Scientist: How does a small protein grip a surface where hydrophobic side chains and exposed backbone lie among charged residues? The target is the MATH domain of Arabidopsis thaliana At3g58240, a MATH domain and coiled-coil domain-containing protein.

Its sequence is: DNKFTWVIKNFCSVSPKPIYSDQFLIGGNKWHILAYSKKRDGHQFLCLDLELVDCEFLPSEWRKVVKVSFTVVNFFSKKLSRQIGLKHCFNKKERSKGGSLFHLSELTDKKSGFLVDGEVEIVAQI

The starting 71-residue minibinder is: SAEIAKKYLEKIGEMFLDLFPDEGLTYIITRSEQISPDGKEVLITFTLTVRDEDGEVLYYIIASVLEPINN

Here is the predicted structure of the unmutated complex.
């Protein structure tokens, strides 16, 4: 029960303004995933962040060290799925953290297997 | 392609070193290969691992590509 699956339907693209997954409960904390783009050297990348939700109900000076992985599922072959993992200390000043995963052109290439029938599937594991 | 994937991971590893130069970070990129049962394709997997000065993994990426085996 440490996994959350997010299927983004009707995926066209992402912008620097995040889209948000449904909220989910893992390890006694409520989370959601942000998906957005970031531009670097003229190229657009998919970025995924894990964000802690409802943290105002936590004790003053709260901190939580979390290891999270994100997998973007390859529908053609699970062996071609792309994964990142990171360790972060979530706190009042840094409620979200993530990383860049892909060139968006790779993600949206119909021959790549990451976007099929307008859907992208992301699995977070904490 | 495998070379493009490897170059991308190298750029990310160098980015960590540039952003945090005084933290003793290191990175490695490893490569593994798995040949398909029919011998016609190879799955090439690269893993970037970024570690702190104590050897703890701070960040990793696993990326695989499938390439045909020629002659």
């Amino acid at each position: 029960d440490n996994k959350f699956t997010w299927v983004i339907k009707n995926f066209c693209s992402v912008s620097p303004k995040p889209i948000y997954s449904d909220q989910f409960l893992i390890g006694g904390n409520k989370w959601h995933i942000l998906a957005y783009s970031k531009k670097r050297d003229g190229h657009q990348f998919l970025c995924l962040d894990l964000e802690l939700v409802d943290c105002e109900f936590l004790p003053s000076e709260w901190r939580k060290v979390v290891k999270v992985s994100f997998t973007v599922v390859n529908f053609f072959s699970k062996k071609l799925s792309r994964q990142i993992g990171l360790k972060h200390c979530f706190n009042k000043k840094e409620r979200s953290k993530g990383g860049s995963l892909f060139h968006l052109s790779e993600l949206t290439d119909k021959k790549s297997g990451f976007l099929v029938d307008g859907e992208v599937e992301i699995v977070a594991q904490i | 392609s495998a070379e493009i994937a490897k170059k991308y991971l190298e750029k990310i590893g160098e980015m960590f070193l540039d952003l945090f130069p005084d933290e003793g970070l290191t990175y490695i990129i490893t490569r593994s290969e798995q040949i398909s049962p029919d011998g016609k394709e190879v799955l090439i997997t690269f893993t970037l691992t970024v570690r702190d000065e104590d050897g703890e993994v701070l960040y990793y990426i696993i990326a695989s590509v499938l390439e045909p085996i020629n002659n």

Colleague: Every structure and binding effect here is computed, not measured. Initially, the binder's third strand pairs with the backbone of target Q83, G85 and K87, while its first helix meets target R40 and F45. Each round makes replacements in the parent sequence, the best design so far.

Scientist: Does K11E/F16Y improve complementarity with the target?

Colleague: Yes, predicted binding improves greatly. Neither helix position has a steady contact beforehand. Now E11 hydrogen-bonds to target H103, and Y16 to the backbone of target S100. The binder shifts, moving its Y8 from target F45 to H103, S105 and E106 and losing the backbone bond to target K87. The new polar contacts may anchor the helix, though neither replacement can take sole credit. This becomes the parent sequence.

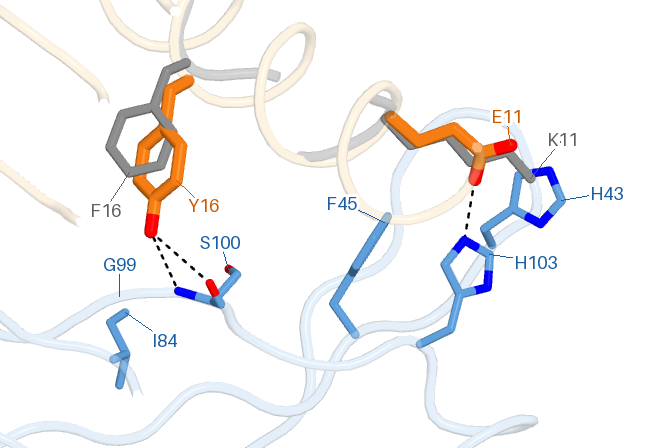
K11E/F16Y near target S100 and H103, with the old binder overlaid on the new pose, old side chains gray, new ones orange and target residues blue. Here and below, any dashes link polar atoms that lie close in one sampled model; some don't hold up in repeat predictions, and the text doesn't count them.

Scientist: Explain what L58Y/A63E does to binding.

Colleague: It impairs predicted binding, so the parent sequence stays. On the third strand, L58 only grazes the target, whereas Y58 hydrogen-bonds to target K97. E63 keeps alanine's packing against target R82 and adds a salt bridge, but also approaches target E106. Repulsion there may outweigh the gains, although the tyrosine could contribute to the loss.

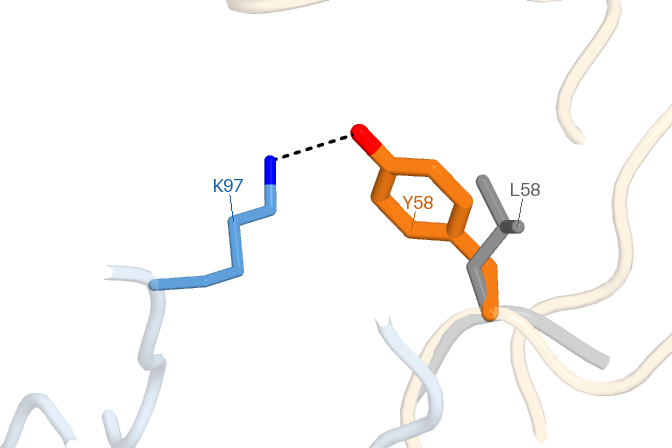
L58Y beside target K97.

Scientist: Before I put E11S/I12Y/M15D on the order sheet, does it hurt binding?

Colleague: Yes, modelled binding suffers, and the set is dropped. In the helix, S11 loses the hydrogen bond to target H103. Y12 keeps isoleucine's contact with target F45 but trades L101 for R40 and S100. D15 forms a salt bridge with target R40, giving up methionine's packing against F45 and S100, while binder D18 loses its own bridge to that arginine. The helix seems to sacrifice hydrophobic contact merely to relocate a charge pair.

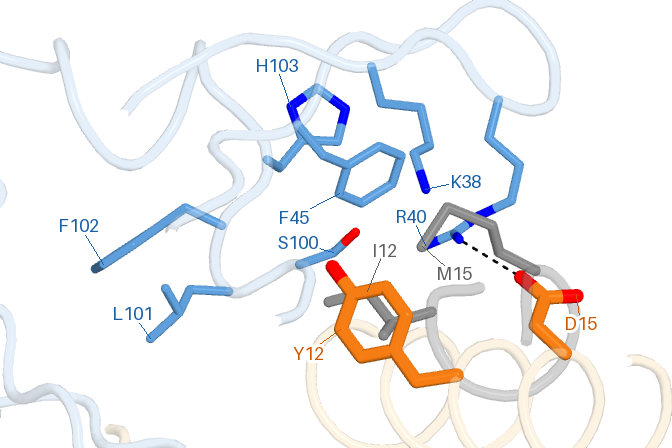
I12Y/M15D near target R40, F45, S100 and L101.

Scientist: Does L58V reduce binding?

Colleague: No, predicted binding holds. Leucine and valine both just brush target G85, L86 and K87, so shortening this strand side chain probably removes little useful packing. The parent sequence keeps leucine.

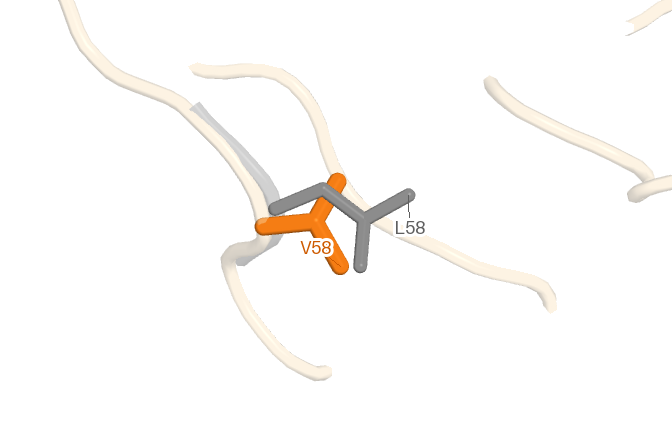
L58V, with no target residue close enough to draw.

Scientist: Evaluate A5L: better binder, worse binder, or equivalent?

Colleague: A better binder in the prediction, and it is carried forward. At this helix position, alanine skims target E106 and leucine skims target R82. The contacts don't explain the gain.

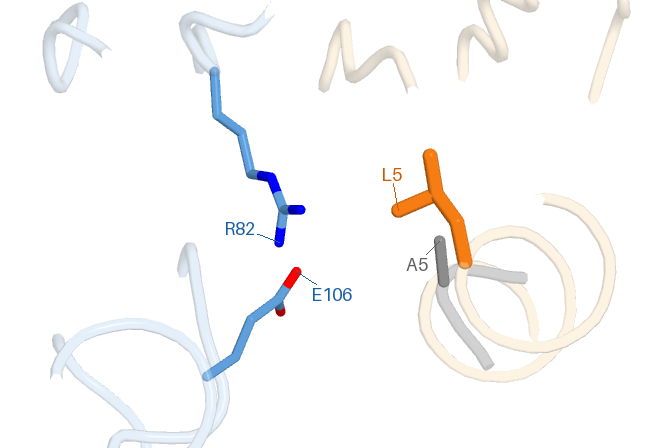
A5L with target R82 and E106.

Scientist: Does L58V/Y59M/L66I improve the fit at the interface?

Colleague: Yes, computed binding improves greatly, and all three strand replacements join the parent sequence. V58 makes a backbone hydrogen bond to target K87, which L58 only grazes. M59 keeps tyrosine's contact with target L86 and also reaches I84. I66 settles against target L80, which leucine hardly meets. Flexible methionine may fit the hydrophobic patch better, and beta-branched residues generally suit strands. Since L58V alone is neutral in an earlier parent, the gain probably needs one or both of its companions.

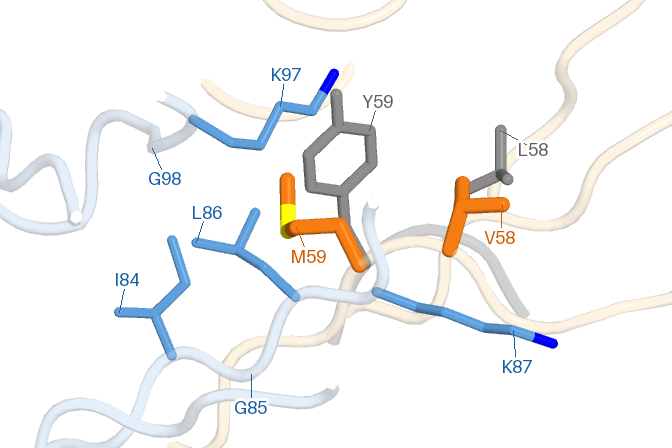
L58V/Y59M near target I84, G85, L86 and K87.

Scientist: What does L19D do to binding?

Colleague: It slightly enhances predicted binding and is kept. Leucine in this helix position makes only glancing contact with target K38, while aspartate forms a salt bridge with it. Charged groups give up some hydration to pair, which may be why the benefit is small.

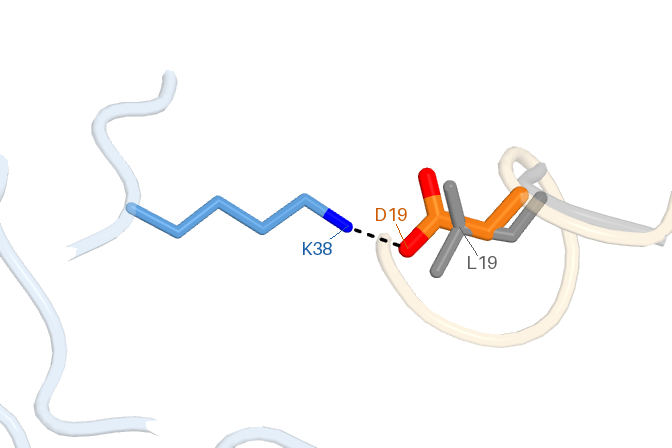
L19D beside target K38.

Scientist: Before I order I62V, does it hurt binding?

Colleague: No, it's predicted to be essentially neutral. Either residue hydrogen-bonds to target Q83, backbone to backbone, which presumably doesn't need isoleucine's extra carbon. The parent sequence is unchanged.

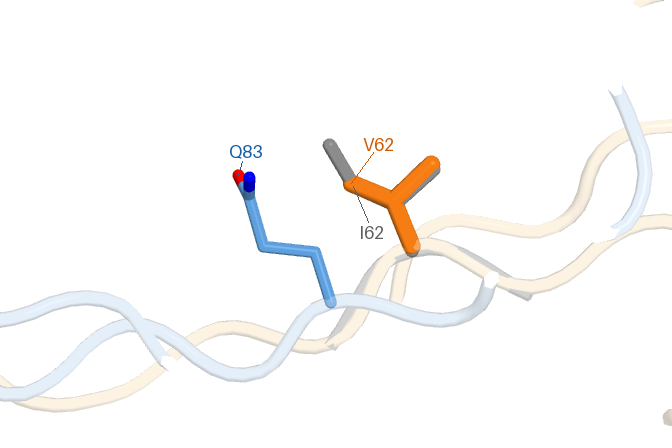
I62V beside target Q83.

Scientist: Does E11H/A63E reduce binding?

Colleague: Yes, it sharply reduces predicted binding, and neither is kept. In the current parent, E11 hydrogen-bonds to target H43 and rests against F45; H11 instead bonds to and packs against target D41. Binder I12 also loses target S100 and L101. E63 again pairs with target R82 while lying near E106. Both variants containing A63E fare worse, which suggests a charge conflict, but it never appears alone, and the altered helix contacts may matter too.

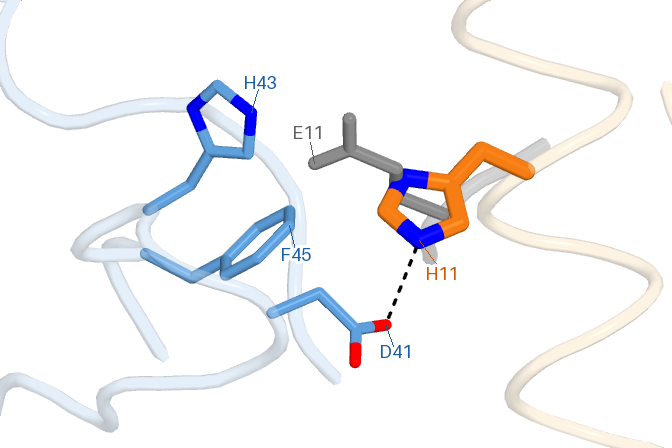
E11H with target D41, H43 and F45.

Scientist: Is Y8K better, worse or equivalent?

Colleague: Equivalent, by prediction, so Y8 stays. Lysine lies against target H103 and E106 just as tyrosine does, suggesting that a long side chain can serve this helix position without an aromatic ring.

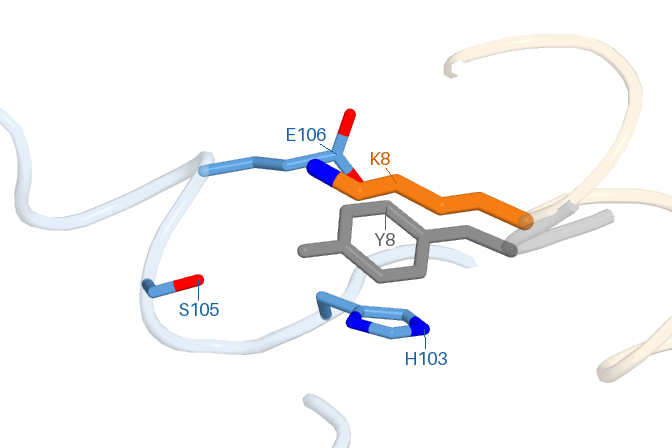
Y8K with target H103, S105 and E106.

Scientist: Does Y16Q improve complementarity?

Colleague: No, modelled binding is about unchanged, and the parent sequence stands. By now Y16 has no steady bond to target S100 and only brushes L86, K97 and G98. Glutamine likewise skims target G98 and G99, so there seems little to lose.

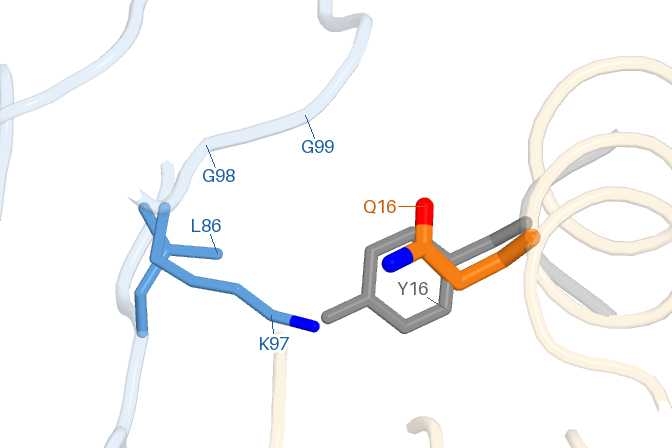
Y16Q near target L86, K97, G98 and G99.

Scientist: Explain how I12Q/I62D/V65L affects binding.

Colleague: It weakens predicted binding and is set aside. Q12 retains isoleucine's packing against target F45, S100 and L101, adding a hydrogen bond to S100. D62 keeps the backbone bond to target Q83, and position 65 scarcely reaches target L80 either way. Elsewhere, binder E56 loses its salt bridge to target K87. Placing an amide against hydrophobic residues may be costly, and aspartate is a poor strand former, but these effects can't be separated.

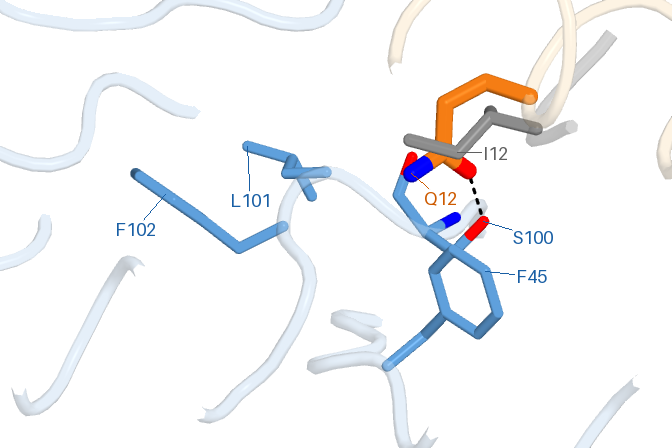
I12Q with target F45, S100, L101 and F102.

Scientist: Before Y60F goes on the order sheet, does it hurt binding?

Colleague: No, the expected effect is essentially neutral, and Y60 stays. Phenylalanine loses the hydroxyl's hydrogen bond to target Q83 but preserves the packing against Q83 and G85 and the backbone bond to G85. The hydroxyl therefore looks dispensable.

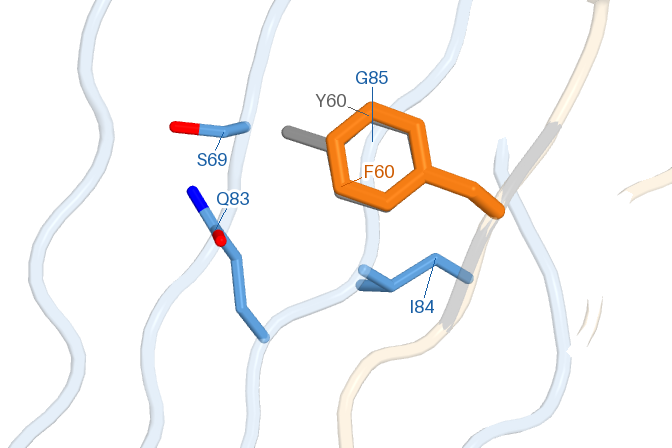
Y60F with target S69, Q83, I84 and G85.

Scientist: Does E56K/Y60E/I61K reduce binding?

Colleague: Yes, predicted binding falls steeply, and the set is dropped. The binder sits differently, with none of the new residues in steady contact. Loop position 56 loses its salt bridge to target K87, position 60 its hold on target Q83 and G85, and position 61 its packing against target R82, I84 and L101. Reversing a paired charge while putting charges into packing positions plausibly dislodges the strand, though each replacement's share is unknown.

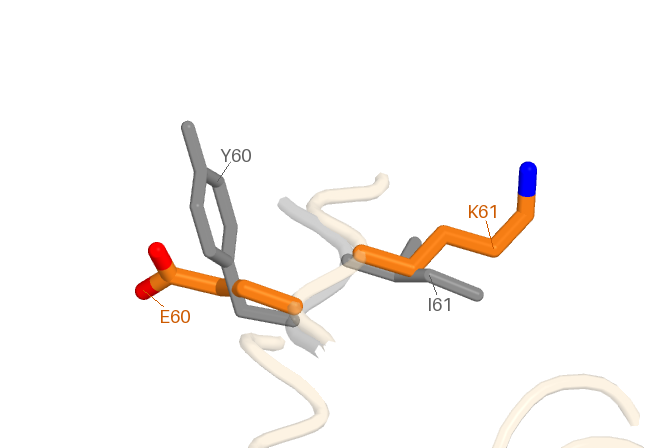
Y60E/I61K, with the old binder overlaid on the new pose and no target residue close enough to draw.

Scientist: Which design ranks best overall?

Colleague: The one carrying A5L/K11E/F16Y/L19D/L58V/Y59M/L66I. It is predicted to bind far better than the start, with a confidently modelled interface.

Its sequence is: SAEILKKYLEEIGEMYLDDFPDEGLTYIITRSEQISPDGKEVLITFTLTVRDEDGEVVMYIIASVIEPINN

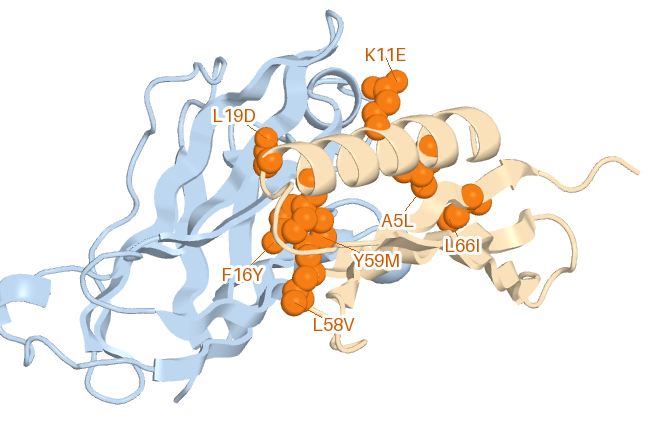
The whole final complex, with the target pale blue, the binder pale orange and side chains that differ from the start as orange spheres.

Scientist: So what does this target want from a binder?

Colleague: The predictions favor a strand whose positions 58, 60 and 62 pair with the backbone of target K87, G85 and Q83, supported by largely hydrophobic side chains. M59 and I61 cover target I84, L86 and L101 between them, an aromatic ring at 60 lies over target Q83 and G85, small A63 meets target R82, and I66 meets target L80.

On the helix, they favor hydrophobic I12 and M15 against target F45, with E11 hydrogen-bonding to a target histidine. Leucine is preferred to alanine at 5, for unclear reasons. Around this packing, binder D18, D19 and E56 pair with target R40, K38 and K87, respectively. The binder tolerates lysine at 8, glutamine at 16, phenylalanine at 60 and valine at 62.

The warnings come from combined replacements, so they are less certain position by position. The predictions disfavor sets that put polar or charged residues at 12, 15 or 60 through 62, remove the acid at 11 or 56, or place glutamate at 63 near target E106. They favor adding a charge pair where it leaves the hydrophobic packing and strand pairing intact.